Student: The target is the peptide methionine sulfoxide reductase MsrB from bacteria, an enzyme that repairs oxidized methionine in proteins; the sequence may be one domain of it. Target sequence: MKGKDKIIRTEQEWKNILTPEQYTILREKGTERPFTGKYDLFFEPGTYVCAGCGHELFISDSKFNSGCGWPAFDAPVEKSAIEYKKDKGFGMMRVEILCSNCGGHLGHVFNDGPTETGERYCVNSASLNFKEEETKE
The binder is a nanobody, numbered sequentially along its chain. Starting sequence: QVQLQESGGGLVQAGGSLRLSCAGSGRTISTYDMAWFRQAPGKEREFVSSIDSSGDYTVYRDSVKGRFTIARDNAANAVYLQMNSLKPEDTAVYYCAAGDYILGRAYWGQGTQVTVSS

Folding the sequences together gives this model.
């Protein structure tokens, strides 16, 4: 767990600011249903932030259409934005990814990515909010 | 790894109906959420409908609500899309997909052509 600069809230405080789906996914490590997440087939320019705390996690330039049923990115904005944990569930090893600022569950990262990074960050839409690119008009 | 094969596509007049089938093989589909997508020439693949593993939760693209019905039959290892009141804009290749929560992947069929003539 990161030091004192992490966001600290009680679980009741989280329940007050998150929708039930967001809470299940970010705080209870749930997985949203495939194919239906609002960012699965969404490719507008902008920045993806943690839905729990607003920490910048991914940019649209790293988003690709993986056909996996969830939003996929080939890299975070920076590695330090993400906390990585071994996850041995289901008789295999996966790497869980969490927001480094609040500890919210984001999803998993795999080494089967198609781009230069070789990585596929498979992320729940409900863990993210999108901030569109600022327009000067 | 599950393999998916769509069937039931074809040419139909506007206002008509078709029933698409998606047969699973190699592995049961009973644990997967299943979905139908479609892709018209020169357009991106788009979501049509999904159904969860229990069959209790369904989602539809707004433009097909009330006209299309997704259903699953786990004993037959199959998913169906009943398409009623078809319109020329429904013309596309229709794809079946299965979502794998563990590997964060989807498995795709080869597609079946649906053509709706005016």
């Amino acid at each position: 767990m990161k030091g004192k600069d992490k966001i600290i809230r009680t679980e009741q405080e989280w329940k007050n600011i998150l929708t039930p789906e967001q809470y299940t996914i970010l705080r209870e490590k749930g997985t949203e249903r495939p194919f239906t997440g609002k960012y699965d087939l969404f490719f507008e320019p902008g920045t993806y932030v943690c839905a729990g705390c607003g920490h910048e996690l991914f940019i649209s330039d790293s988003k690709f259409n993986s056909g996996c049923g969830w939003p996929a990115f080939d890299a975070p904005v920076e590695k330090s934005a993400i906390e990585y944990k071994k996850d041995k569930g289901f008789g295999m090893m996966r790497v869980e990814i969490l927001c480094s600022n609040c500890g919210g569950h984001l999803g998993h990262v795999f080494n089967d990515g198609p781009t230069e990074t070789g990585e596929r960050y498979c992320v729940n839409s409900a863990s993210l909010n999108f901030k569109e690119e600022e327009t000067k008009e | 790894q599950v393999q998916l094969q769509e069937s039931g596509g074809g040419l139909v007049q506007a206002g008509g109906s078709l029933r698409l089938s998606c047969a699973g093989s190699g592995r049961t589909i009973s644990t997967y959420d299943m979905a139908w997508f479609r892709q018209a020439p020169g357009k991106e693949r788009e979501f049509v409908s999904s159904i969860d593993s229990s069959g209790d939760y369904t989602v539809y693209r707004d433009s097909v609500k009330g006209r299309f019905t997704i259903a699953r039959d786990n004993a037959a290892n199959a998913v169906y899309l009943q398409m009623n009141s078809l319109k020329p804009e429904d013309t596309a290749v229709y794809y079946c997909a299965a979502g794998d929560y563990i590997l964060g992947r989807a498995y795709w069929g080869q597609g079946t052509q649906v053509t709706v003539s005016s």
Which part of the target does it face?

Tutor: A loop with R33, P34, F35 and T36 forms one side of the site. Nearby lie G67, C68 and W70, and the strand residues R94 and R120. F35 is the greasy centre, met by the binder's A35, F37, F47, A97 and A106. The binder's D52 pairs with the target's R33, and its CDR3 runs along the strands, with backbone hydrogen bonds to R94 and R120. Every structure and every effect on binding discussed here is a computer prediction, not a measurement.

Student: The first candidate carries A35W, in CDR1. What did A35 do, and how does tryptophan fare?

Tutor: A35 is a small side chain resting against the target's F35. The change is expected to hurt, so the parent sequence stays as it is. The model can't place the new complex with confidence, which leaves no new contacts to read. Tryptophan's bulk is probably too much for a spot that held alanine.

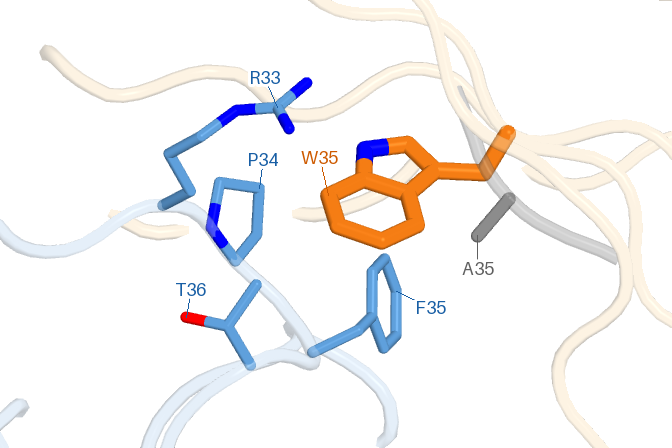
Close-up of A35W near the target's R33, P34, F35 and T36, with the old side chain in gray, the new one in orange and the target's residues in blue. In every panel, a dashed line is a polar contact in that particular model; only those that persist from model to model count as bonds in the text.

Student: Now A97K, at the start of CDR3. What does lysine do there?

Tutor: A97 also sits against the target's F35. The candidate ranks far worse than the parent sequence, and its predicted pose is too uncertain to interpret. A likely reason is that lysine puts a long, charged chain where a small, apolar one met an aromatic ring.

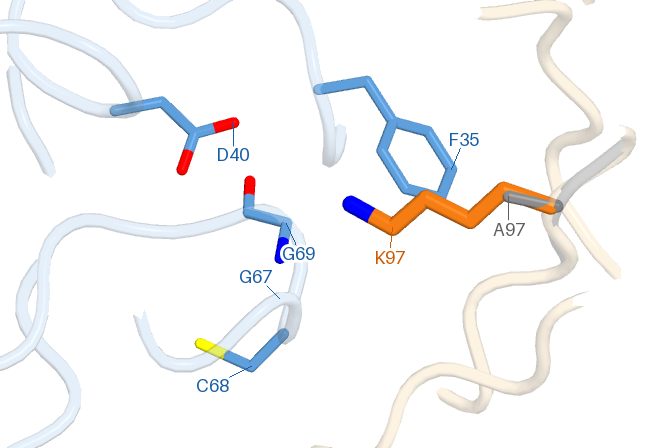
A97K laid onto the earlier design's pose, with the target's F35, D40, G67, C68 and G69.

Student: S50E is in CDR2. Could a negative charge pay off near the target's R33?

Tutor: S50 makes only marginal contact with the target's T36. S50E scores far below the parent sequence, and no reliable pose comes with it. The opposite charge nearby evidently doesn't rescue it in the prediction; without a trustworthy pose, the contacts can't say why.

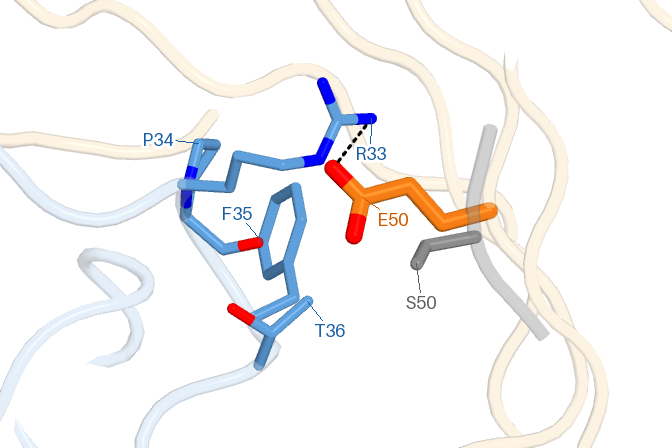
Close-up of S50E beside the target's R33, P34, F35 and T36.

Student: Next is I102Y in CDR3. What does isoleucine touch, and what does tyrosine change?

Tutor: I102 lies against the target's F90 and M92, while its backbone hydrogen-bonds to R94. The change is computed to be unfavorable. Y102 keeps M92 and the backbone bond but loses F90. Tyrosine's larger ring may fit this place less well.

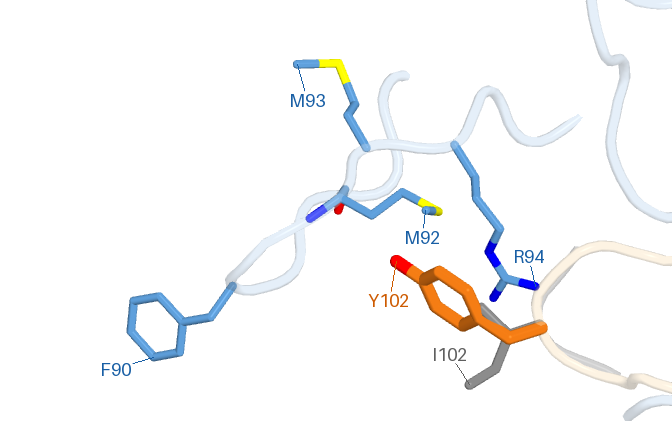
Close-up of I102Y with the target's F90, M92, M93 and R94.

Student: And L103P, one position along?

Tutor: L103 covers the target's M92, and its backbone hydrogen-bonds to R120. With proline, the candidate ranks far worse, and the model offers no dependable pose. Proline restricts the backbone, which probably suits this stretch badly, since it relies on a backbone bond.

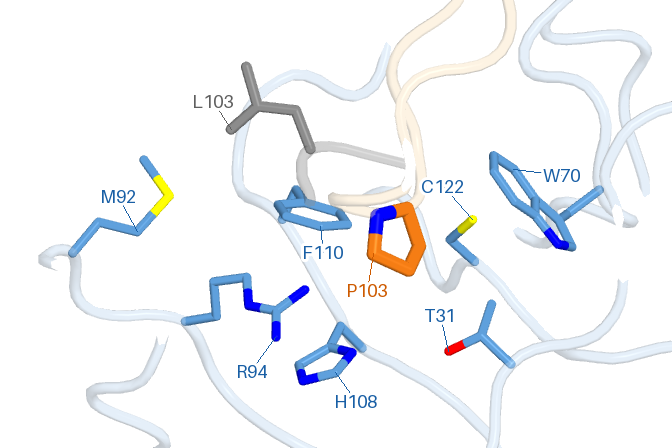
L103P laid onto the earlier design's pose, with the target's T31, W70, M92, R94, H108, F110 and C122.

Student: A35Q returns to the CDR1 alanine. Does a polar side chain do any better against the target's F35?

Tutor: It is expected to hurt relative to the parent sequence, which still has A35. Again the binding mode can't be predicted confidently. Glutamine and tryptophan differ in chemistry but are both larger than alanine, so limited room is a plausible common cause.

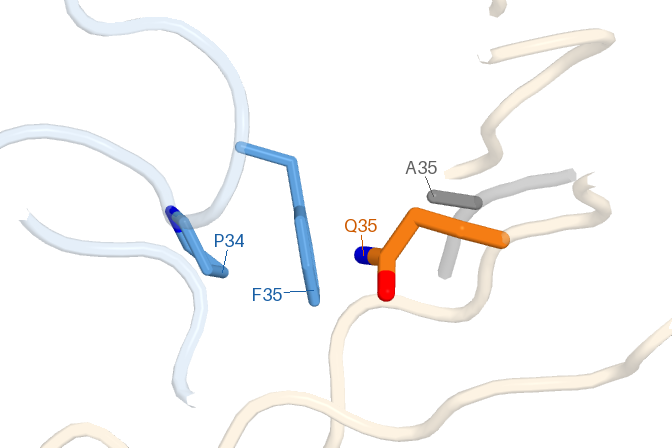
Close-up of A35Q with the target's P34 and F35.

Student: G104W replaces the smallest residue in CDR3 with the largest. What was glycine doing?

Tutor: G104 has no side chain to offer; its only contact is a backbone hydrogen bond to the target's R120. The change is computed to be favorable, so G104W is carried forward into the parent sequence. W104 keeps the backbone bond and adds a hydrogen bond to H108. It also meets T31, W70, G107, H108, F110, C122, V123 and N124. The gain likely comes from a large aromatic surface filling space that glycine left empty.

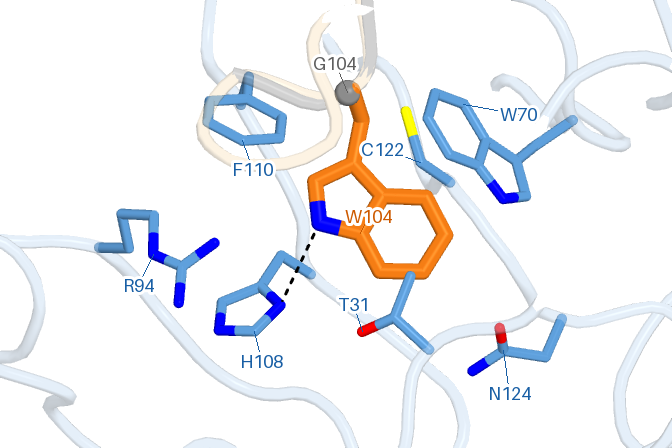
Close-up of G104W among the target's T31, W70, R94, H108, F110, C122 and N124.

Student: With W104 in place, S50R comes next. How does arginine behave in CDR2?

Tutor: S50 still has only its slight contact with T36. S50R ranks worse than the new parent sequence. R50 reaches the target's R33 and T36, but that puts two positive charges close together. Elsewhere, the binder's F47 loses F35, while D52 and Y57 lose their packing on R33. Like charge and crowding are both plausible reasons.

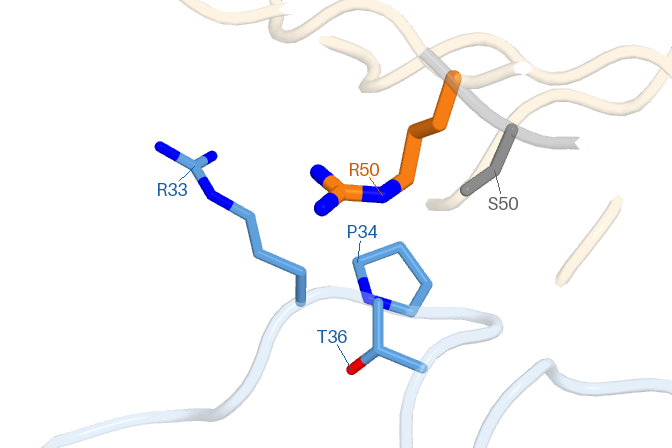
Close-up of S50R near the target's R33, P34 and T36.

Student: R105F swaps a charged CDR3 residue for an aromatic one. What does R105 contribute?

Tutor: Its contacts pull both ways: a salt bridge with the target's D112, but also a like charge close to R120. The phenylalanine candidate scores far below the parent sequence, with no pose firm enough to read. Losing the salt bridge may matter, or a bulky greasy side chain may not suit the spot; this result alone can't separate them.

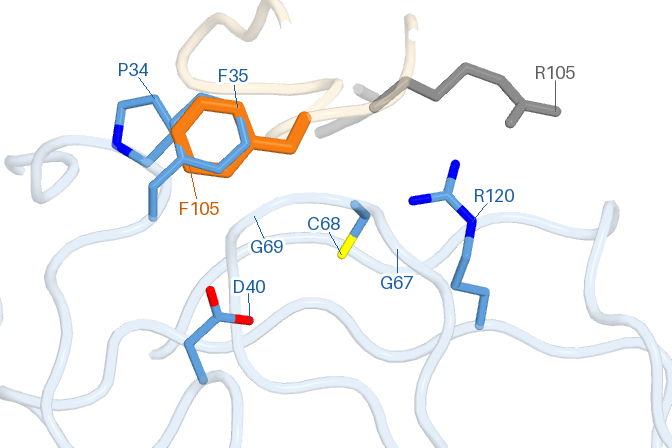
R105F laid onto the earlier design's pose, with the target's P34, F35, D40, G67, C68, G69 and R120.

Student: I102T revisits the isoleucine. What happens with a smaller, more polar side chain?

Tutor: In the current parent sequence, I102 touches the target's F90 and bonds to R94 through its backbone. I102T ranks better, and it joins G104W in the parent sequence. T102 keeps the backbone bond and trades F90 for M92. Tyrosine had much the same contacts here, so they don't explain the difference; threonine's smaller size is a possible reason.

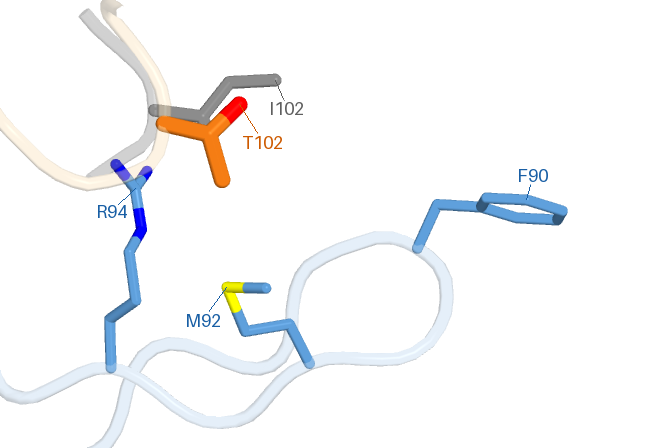
Close-up of I102T with the target's F90, M92 and R94.

Student: S50W puts a large aromatic at the CDR2 serine. Does it find something to hold?

Tutor: S50 itself barely reaches T36. W50 does find partners: it covers the target's R33, F35 and T36, and its side chain hydrogen-bonds to the backbone of P34. Even so, the change is expected to hurt, and the parent sequence keeps S50. The binder's F47 loses F35 and T36, and Y57 loses R33, so the newcomer probably displaces neighbors that were already doing the job.

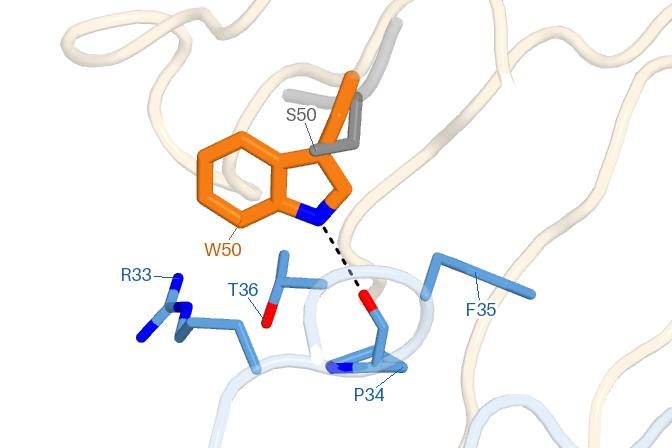
Close-up of S50W with the target's R33, P34, F35 and T36.

Student: What about D100Y, in CDR3?

Tutor: D100 only grazes the target's W70. The candidate nevertheless ranks far worse than the parent sequence, and its placement is left unresolved. So small a contact doesn't explain so large a drop.

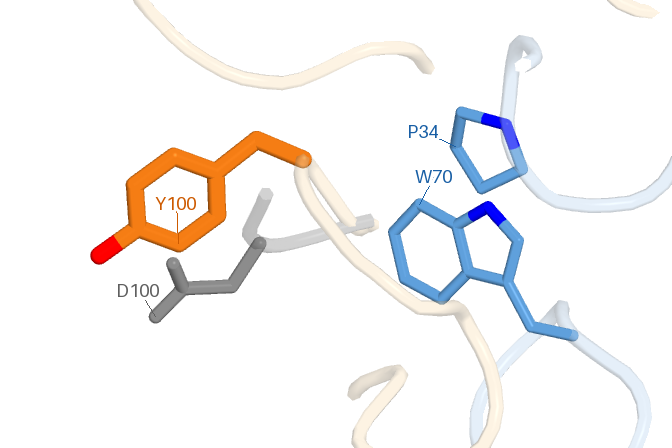
D100Y laid onto the earlier design's pose, with the target's P34 and W70.

Student: A98D is also in CDR3. What does an acidic side chain do in that place?

Tutor: A98 sits at the edge of the target's F35, with hardly any contact. A98D is computed to be strongly unfavorable, and the model gives no pose to trust. A charge near an aromatic ring may be a poor match, though the slight original contact is thin evidence.

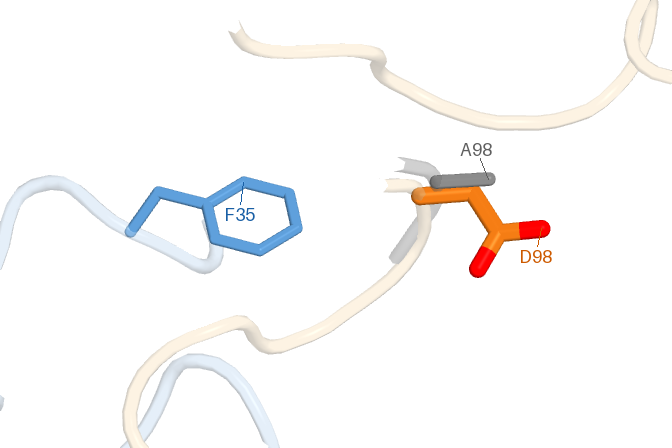
A98D laid onto the earlier design's pose, with the target's F35.

Student: W104N tests the tryptophan already carried forward. What is left with asparagine?

Tutor: W104 holds a broad patch from T31 and W70 to H108, F110 and N124, with hydrogen bonds to H108 and, through its backbone, R120. The asparagine candidate scores below the parent sequence, so W104 stays. N104 retains W70, F110, C122 and the backbone bond, but loses the rest. The smaller, non-aromatic side chain likely covers too little.

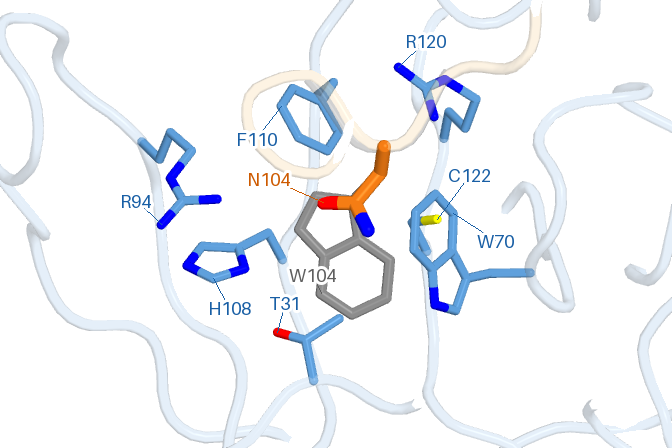
Close-up of W104N with the target's T31, W70, R94, H108, F110, R120 and C122.

Student: A98W goes back to that alanine, this time with an aromatic. Could it gain from the target's F35?

Tutor: A98 touches F35 only lightly, so there seems to be something to win. Yet A98W ranks far worse than the parent sequence, again without a credible pose. Aspartate and tryptophan share little except being larger than alanine, so the position may simply need a small residue.

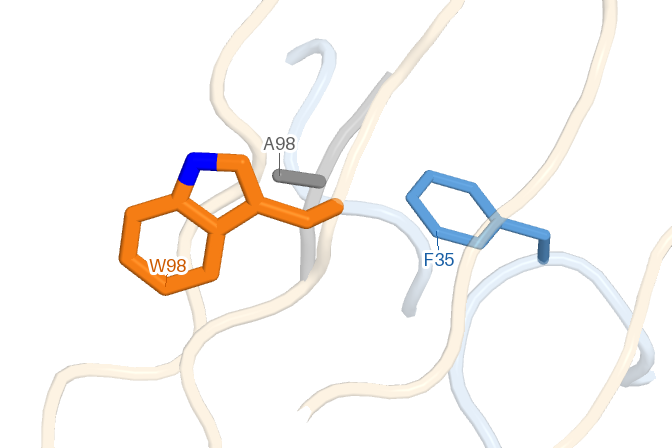
Close-up of A98W with the target's F35.

Student: Y101L removes a ring from CDR3. What does Y101 hold?

Tutor: It touches the target's T31, R33, P34 and W70. The change is expected to hurt, and Y101 is kept. L101 still meets P34 and W70 but gives up T31 and R33, and the neighboring T102 loses M92. Leucine is smaller and has no aromatic ring, so it probably can't span the same surface.

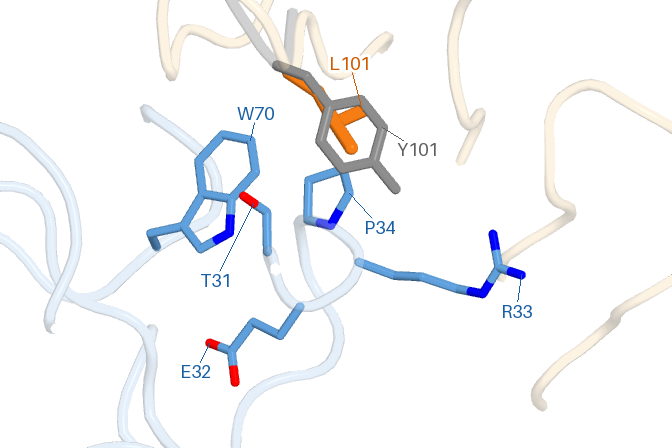
Close-up of Y101L with the target's T31, E32, R33, P34 and W70.

Student: D33W is in CDR1. What is at stake there?

Tutor: In the current parent sequence, the binder's D33 forms a salt bridge with the target's R33 and rests on P34. D33W ranks worse. W33 covers R33, P34 and F35, and the binder's W108 gains F35. Against that, D33's salt bridge goes, D52 loses its own with R33, and F47 loses F35 and T36. Added aromatic contact probably doesn't repay the lost charge pairing.

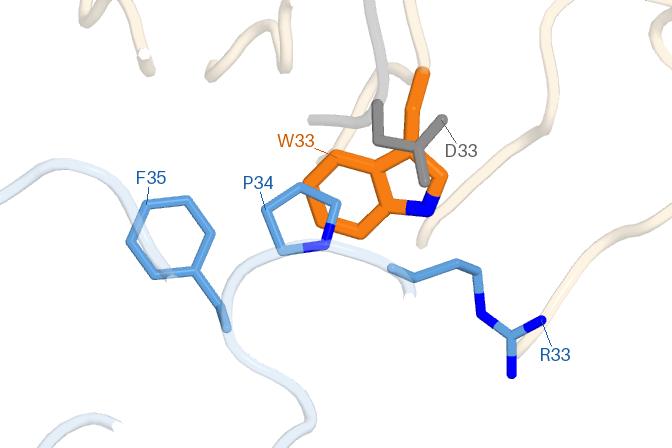
Close-up of D33W with the target's R33, P34 and F35.

Student: R105T takes the arginine to a small polar residue. How does it compare?

Tutor: R105 has its salt bridge with the target's D112 and its like charge near R120. R105T scores above the parent sequence and is carried forward. T105 merely brushes C68 and W70, and the binder's D33 no longer bridges R33, so added contacts don't explain the gain. Relief from the like charge may help, but phenylalanine removed that too and did far worse; a small, polar side chain seems to matter as well.

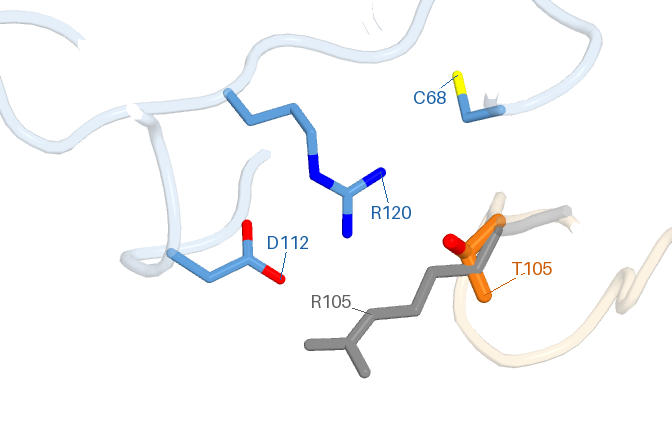
Close-up of R105T with the target's C68, D112 and R120.

Student: Which design comes out best overall?

Tutor: The one carrying G104W+I102T+R105T. It ranks far better than the starting design, though its predicted interface is only moderately confident and real binding is unknown.
Final sequence: QVQLQESGGGLVQAGGSLRLSCAGSGRTISTYDMAWFRQAPGKEREFVSSIDSSGDYTVYRDSVKGRFTIARDNAANAVYLQMNSLKPEDTAVYYCAAGDYTLWTAYWGQGTQVTVSS

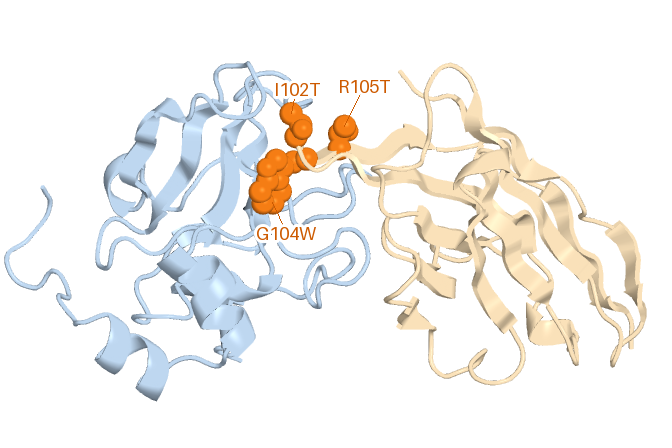
The whole final complex, with the target in pale blue, the binder in pale orange and the side chains that differ from the start as orange spheres.

Student: What, then, does this target want from a binder?

Tutor: The predictions favor a broad aromatic at 104, reaching the target's W70, H108 and F110; glycine and asparagine both rank lower. They favor tyrosine at 101, across R33, P34 and W70, and an acid at 33. D52, which pairs with the target's R33 in the final model, was never varied itself, so its value is inferred. Against F35, small residues do best: keep alanine at 35, 97 and 98. Serine at 50 also beats everything tried there, even tryptophan with its new contacts. On the strand side, threonine is favored at 102 and 105, while L103 should not become proline. D100 is best left alone, for reasons the contacts don't show. What to avoid is bulk or charge forced in beside F35, and extra positive charge near R33. A new contact is worth little if it costs the neighbors theirs.